# Mutating an antibody Fv against a group II intron maturase domain protein

The target was a group II intron maturase-specific domain-containing protein from Gammaproteobacteria.

Target sequence: MKRTIESLNPRLRGWANYFGLGESKQAWEELDGWIRRRLRGLIWRQAKTRRRRTELLRKGGLTEERAWHSARNGHGPWWNAGASHMNHAFPKAFFDRLGLVSLASTARYLQRLA

Starting heavy and light chains, each numbered sequentially: VH: QVQLQESGPGLVKPSETLSLTCTVSGGSISNDEYAWGWIRQPPGKGLEWIGSILSDGTTFYNPSLKSRVTISVDTSKNQFSLKMNSMTAADTAVYYCARSDLKEIDKRKKIKRFVIAYWGQGTLVTVSS VL: QSALTQPPSVSGAPGQRVAISCTGSSANIGAGTYVHWYQQLPRTAPKLLIYGNNLRASGVPDRFSGSQSGTSASLVITGLQPEDEADYFCQSSDISQMSLVFGTGTKVTVL

Computed backbone of the complex, before any changes:
Amino acid sequence: MKRTIESLNPRLRGWANYFGLGESKQAWEELDGWIRRRLRGLIWRQAKTRRRRTELLRKGGLTEERAWHSARNGHGPWWNAGASHMNHAFPKAFFDRLGLVSLASTARYLQRLA
Amino acid sequence: QVQLQESGPGLVKPSETLSLTCTVSGGSISNDEYAWGWIRQPPGKGLEWIGSILSDGTTFYNPSLKSRVTISVDTSKNQFSLKMNSMTAADTAVYYCARSDLKEIDKRKKIKRFVIAYWGQGTLVTVSS
Amino acid sequence: QSALTQPPSVSGAPGQRVAISCTGSSANIGAGTYVHWYQQLPRTAPKLLIYGNNLRASGVPDRFSGSQSGTSASLVITGLQPEDEADYFCQSSDISQMSLVFGTGTKVTVL
């Protein structure tokens, strides 16, 4: 995940710089949320098995029982990426610690740097 | 009211990593209206911006230093930090931490911009064998 | 990356006028970014003097003034005083590189 974020960040910075004053704060925040959901979907897909999905959810702070049920819900990666169990296990703070660029923060800073 | 205090070793060996911490008092580092920066000044020379960090961890780096600089924030300790790899004699300098504030620059349009408003006292870092 | 260019030194007798130029480029000052000025007294940290091209920071005397035109800015000290002997730095931003850019610095000497 860290390498994916590192490869993505230059593109995110370029988008914020090119479109910075053209979008609202809310629009940038929604796009930030969409990016995190896409990354959570990637995490879910790469885990592949119910056992591995149970383990990542439990490590993310879910109870064993909730992690077990959530890993077996039968839905696809995009649905799970938006679900409460994946948001709990992989919150905004998780991605912030990995260095994911915030479009909203970058655009706001650039607007105030000028 | 706000005070910034640099801490860390004053002597670093060539090729090693510099690690400095800035402790913030009289204000909260969690406030998103501020930006937090590192600036250095070689003895008898000018100021060089190293990088800045926002409370959510978003960073900005001087392109000429970017490959060896990491800035981080710890909001629970009200601190932010600088790590600089592969130190050489050319990196000998006074290192300042700083806070940038949003200041009104056009009252009619209510335009605000980041301006470096507060500086720490600075800490001399010497790179020597 | 590129520093803003300032003269290395300027001097004047007490009561005289001195001016410090700050020359940038289309990438920074010429892109419409604001210029700020810092005073650094001997063996002290810099302090904010002028911000937003021409606004004085709190406690800064009226004899300090700033201006900006084109790709350049200027700091003017009128009625020069012995306590004005210091280093002065301009600072602007390069938005495309998301960076702050300092001037090379000017030593003001009071004769």

Every structure and binding outcome here was predicted, and none was measured.

## Design 1: heavy S52D and heavy F114Y

Our model suggested that heavy S52D with heavy F114Y enhanced recognition of the target. Heavy S52 had only grazed target Y109, whereas the longer aspartate packed against it and formed a hydrogen bond. Heavy Y114 kept the phenylalanine's packing on target Y109 and R112 and its backbone bond to R112, while adding another hydrogen bond to that arginine. Heavy T58 also settled against target S105. Adding polar partners without sacrificing the ring probably helped, though neither mutation was tested alone. This became the working design.

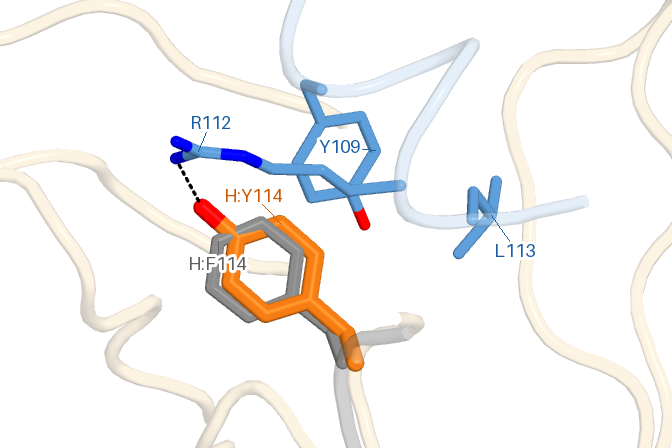
Heavy F114Y beside target Y109, R112 and L113, with the old side chain gray, the new one orange and the target residues blue. Here and below, any dashes link polar atoms that lie close in one sampled model; the text counts only contacts that most of the models share.

## Design 2: heavy Y114R and light T33S

The modelled complex bearing heavy Y114R and light T33S was likely looser than with the working design. The arginine still reached target Y109 and R112, and also L113, but lost the tyrosine's hydrogen bonds to R112 while gaining one to Y109. Placing a positive charge beside target R112 may have been costly. Light S33, lacking threonine's methyl group, scarcely met target A114. Both mutations were dropped.

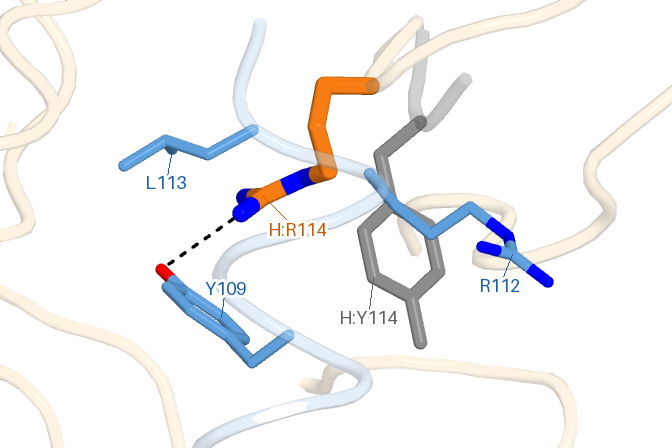
Heavy Y114R with target Y109, R112 and L113.

## Design 3: heavy D52G and light L100R

Heavy D52G with light L100R seemed to hurt predicted binding severely. Glycine removed the side chain that had bonded to target Y109, and arginine put a charge where leucine had rested on hydrophobic target L113. The antibody adopted a different pose, with light R100 against target Y18 and F19. These new contacts apparently did not compensate, and the working design stayed unchanged.

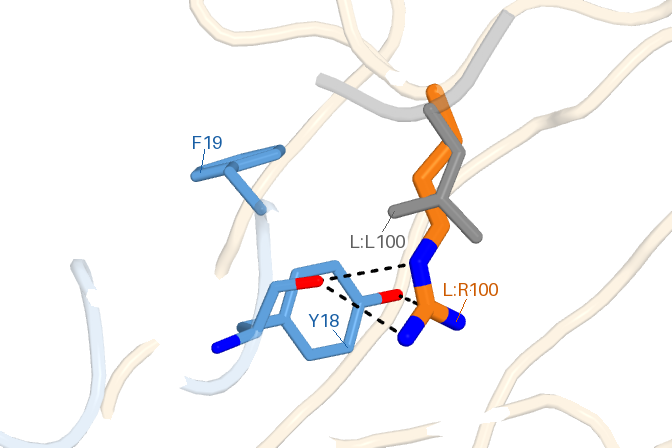
Light L100R near target Y18 and F19, with the earlier binder superimposed on the new pose.

## Design 4: heavy F60Y and light S96L

With heavy F60Y and light S96L, recognition of the target was expected to deteriorate sharply. Heavy F60 had packed against target T106 and Y109, and light S96 had made a backbone hydrogen bond to target N17. The mutant could not be placed reliably on the target, so its contacts could not show whether the added hydroxyl or the bulkier leucine was responsible. Neither was kept.

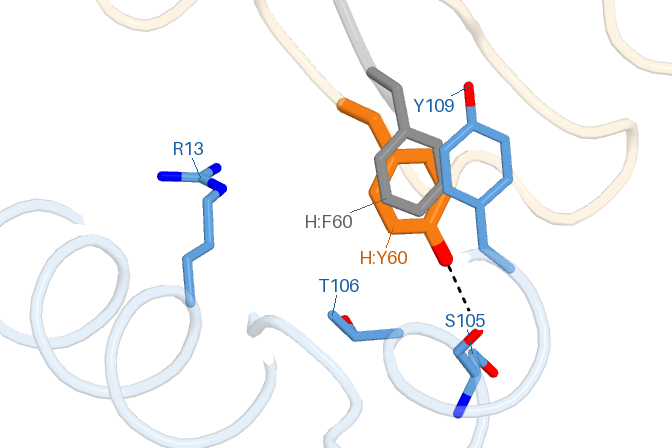
Heavy F60Y with target R13, S105, T106 and Y109.

## Design 5: light I95S and light S99R

According to the structural model, light I95S with light S99R left binding about the same. The small serine gave up isoleucine's packing on target L113 and A114, while light residue 99 only brushed L113 before and after. Other contacts also disappeared, including the backbone bond between light Y34 and target A114. The contacts did not explain why these losses cost so little. The working design was retained.

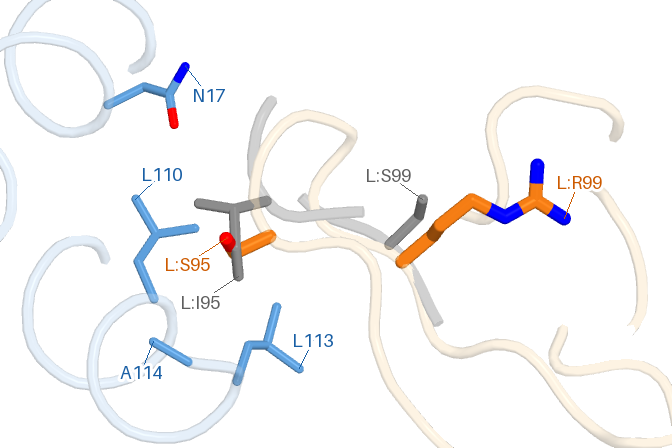
Light I95S and S99R with target N17, L110, L113 and A114.

## Design 6: heavy D56K and light L100I

Our model suggested that heavy D56K with light L100I had little effect on recognition. The lysine lost the aspartate's hydrogen bond to target S105 and found no lasting partner, implying that this bond was dispensable. Isoleucine, similar to leucine in size and hydrophobicity, preserved the contact with target L113. The pair was not carried forward.

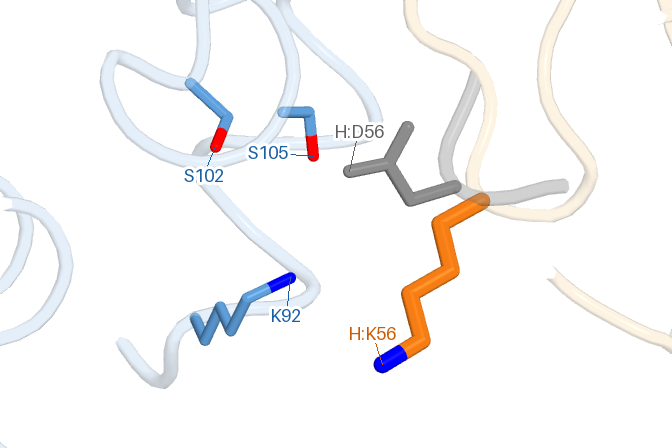
Heavy D56K with target K92, S102 and S105.

## Design 7: light T33V and light S93Y

The complex bearing light T33V and light S93Y was predicted to be looser than with the working design. Valine rested on target A114 as threonine had. The tyrosine lay against target L113 and A114 but lost serine's hydrogen bond to the L113 backbone. Light I95 lost its packing and light Y34 its backbone bond, suggesting that the large ring disturbed its neighbours. Both mutations were set aside.

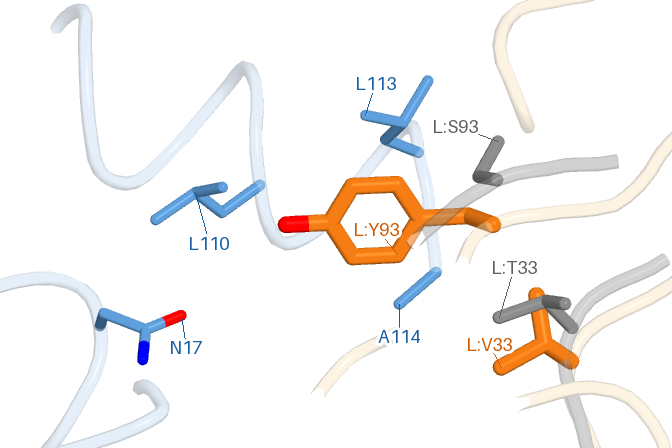
Light S93Y and T33V with target N17, L110, L113 and A114.

## Design 8: light T33L and light L100Y

Light T33L with light L100Y appeared to weaken predicted binding. Both larger side chains kept their partners, target A114 and L113 respectively. Around them, however, light Y34 and S96 lost backbone bonds to target A114 and N17, and light M98 left target R13. The extra bulk may have shifted how the light chain sat. The working design stood.

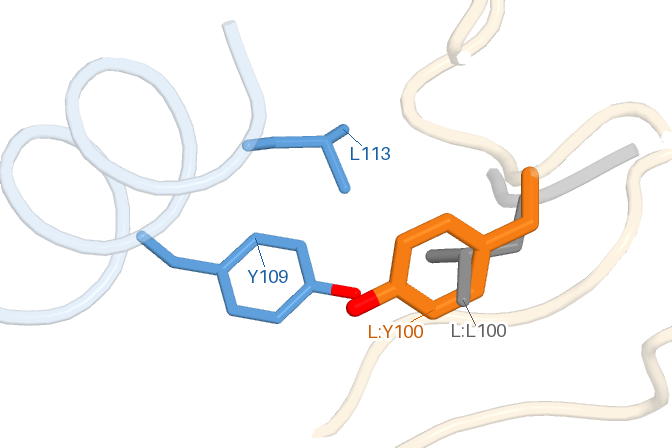
Light L100Y with target Y109 and L113.

## Design 9: light S93L and light S96V

Once light S93L and light S96V were made, predicted recognition deteriorated greatly. Like the earlier tyrosine, light L93 packed against target L113 and A114 without bonding to the L113 backbone. Light V96 lost the link to target N17, and light T33, Y34 and I95 each lost contacts. This again suggested that a small polar residue suited light position 93, although the valine could have contributed. Neither mutation was adopted.

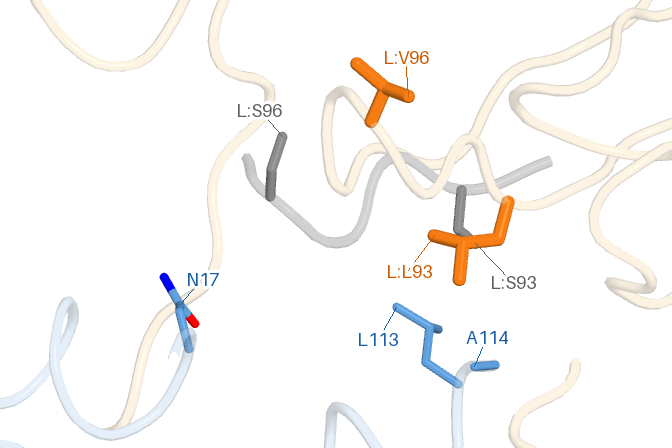
Light S93L and S96V with target N17, L113 and A114.

## Design 10: heavy T58N and heavy K112G

According to the structural model, heavy T58N with heavy K112G increased binding. Heavy T58 had simply leaned on target S105. Asparagine, whose amide both donates and accepts hydrogen bonds, bonded to target R13, S105 and T106.

Heavy residue 112 hardly met the target in either form, but glycine may have let CDR-H3 adjust or eased repulsion near target R112. Heavy D32 and L102 gained backbone bonds to target R108 and R112 respectively, heavy Y114 traded a hydrogen bond to target R112 for packing on L113, and some packing on target A114 was lost. The credit could not be divided, and both mutations joined the working design.

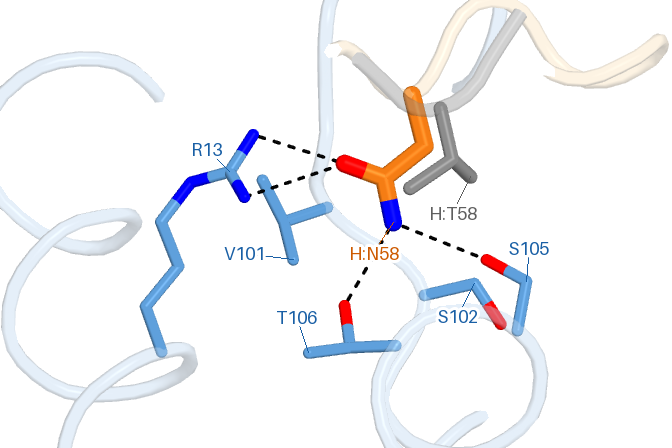
Heavy T58N with target R13, V101, S102, S105 and T106.

## Design 11: heavy F60G and light S93Q

Our model suggested that heavy F60G with light S93Q strongly hindered recognition. Glycine removed the ring that had covered target T106 and Y109, and glutamine replaced the short serine that had bonded to the target L113 backbone. The antibody moved to another site, where light Q93 bonded to target H69. Disturbing both chains' footholds plausibly destabilized the original pose. The pair was discarded.

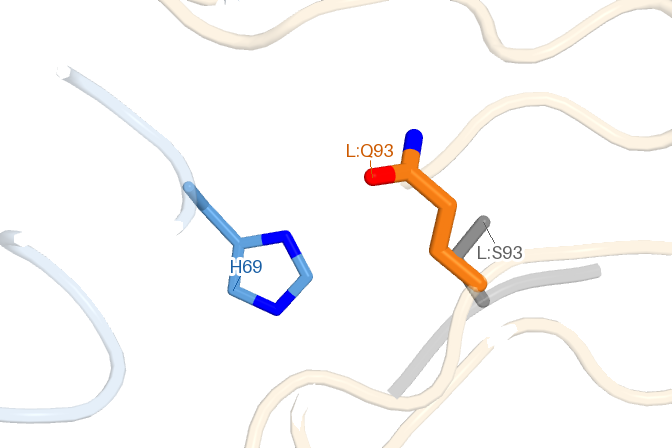
Light S93Q near target H69, with the earlier binder superimposed on the new pose.

## Design 12: heavy A35L and heavy T59S

The modelled complex bearing heavy A35L and heavy T59S was likely much looser than with the working design. Heavy S59 kept the backbone bond to target R13. Heavy A35 had only skimmed target Y109, whereas leucine pressed on both Y109 and R112. Target R112 gained a salt bridge with heavy D52 and a hydrogen bond with heavy S100 but parted from heavy L102, while heavy Y114 left target L113. The leucine may have crowded a favorable arrangement, despite the new contacts. Neither mutation was kept.

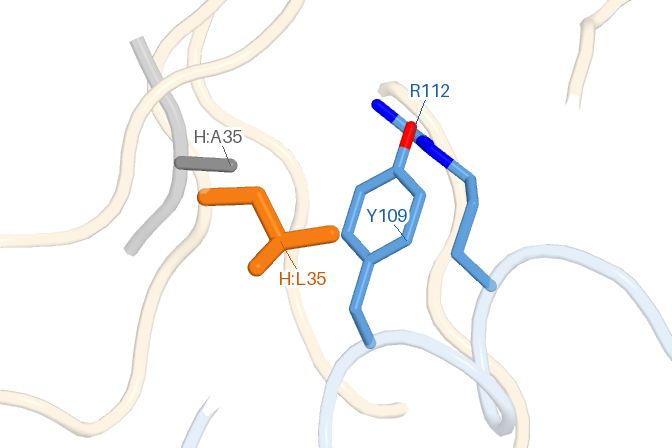
Heavy A35L with target Y109 and R112.

## Design 13: heavy F60I and heavy K103Q

Heavy F60I with heavy K103Q seemed very damaging to computed binding. Isoleucine still reached target Y109 but no longer T106, and heavy Q103 lost the lysine's backbone bond to target R112. Light M98 also left target R13. A branched side chain probably could not replace the broad phenyl ring, though the glutamine may have shared the cost. The working design was unchanged.

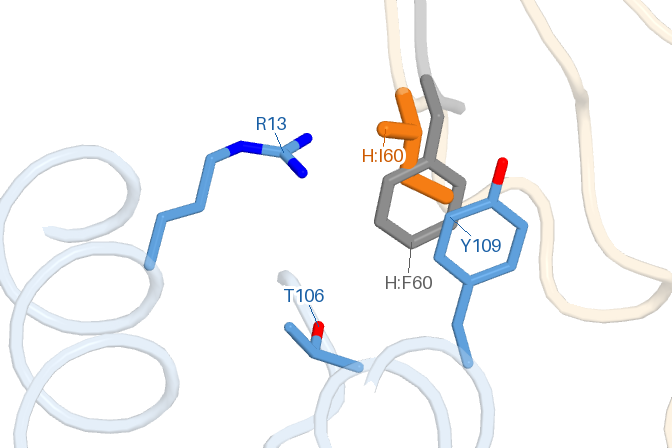
Heavy F60I with target R13, T106 and Y109.

## Design 14: heavy D101N and light Y34S

With heavy D101N and light Y34S, recognition was expected to continue essentially unaltered. Heavy residue 101 remained at the fringe of target R112. Light S34 lost the ring's packing on target A114 but kept the bond between their backbones and added another to the A114 backbone. Light T33 also regained contact there, so gains and losses may have balanced. The mutations were not retained.

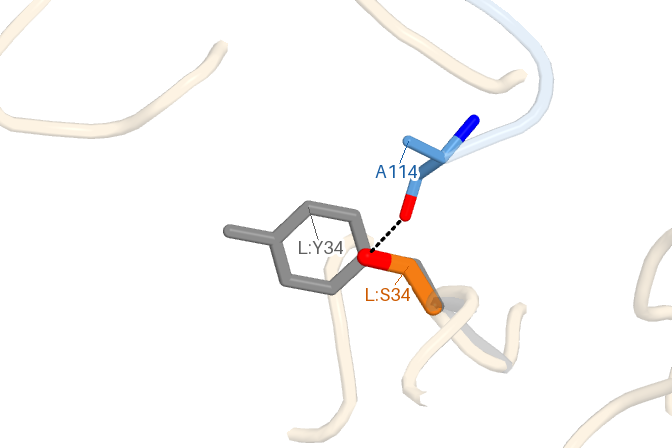
Light Y34S with target A114.

## The resulting antibody

Design 10 was the best overall, carrying heavy S52D, T58N, K112G and F114Y with an unchanged light chain. Its predicted binding was far better than the starting antibody's, and its interface was modelled with moderate confidence.

Final sequences: VH: QVQLQESGPGLVKPSETLSLTCTVSGGSISNDEYAWGWIRQPPGKGLEWIGDILSDGNTFYNPSLKSRVTISVDTSKNQFSLKMNSMTAADTAVYYCARSDLKEIDKRKKIGRYVIAYWGQGTLVTVSS VL: QSALTQPPSVSGAPGQRVAISCTGSSANIGAGTYVHWYQQLPRTAPKLLIYGNNLRASGVPDRFSGSQSGTSASLVITGLQPEDEADYFCQSSDISQMSLVFGTGTKVTVL

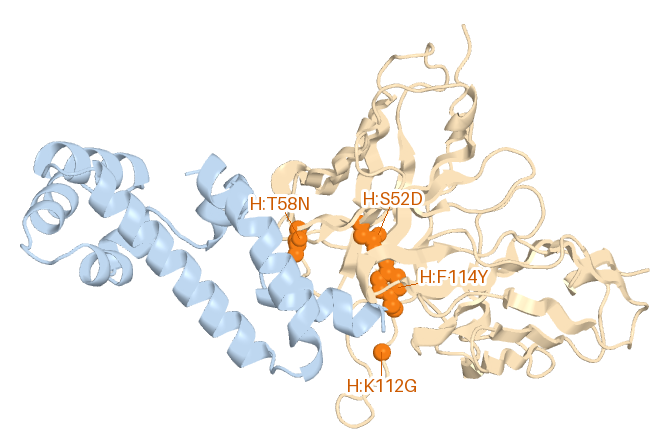
The whole final complex, with the target pale blue, the binder pale orange and the side chains that differ from the start as orange spheres.

## What the predictions favored

Because mutations came in pairs, preferences at single positions remained inferences. The interface centred on the helical target stretch from S105 to L113, with support from target R13, N17 and A114. Around target Y109, the predictions favored phenylalanine at heavy 60, tyrosine at heavy 114 and a hydrogen-bonding aspartate at heavy 52. Asparagine at heavy 58, paired with glycine at heavy 112, suited the polar patch of target R13, S105 and T106. Target L113 was best met by a small polar serine at light 93 and leucine or isoleucine at light 100. Heavy D32, L54 and L102 and light M98 also made contacts but were never varied.

The predictions tolerated the changes tried at heavy 56 and 101 and light 34, 95 and 99. They disfavored designs that replaced heavy F60, enlarged light S93 or heavy A35, made light S96 hydrophobic, put arginine at heavy 114, or put arginine or tyrosine at light 100.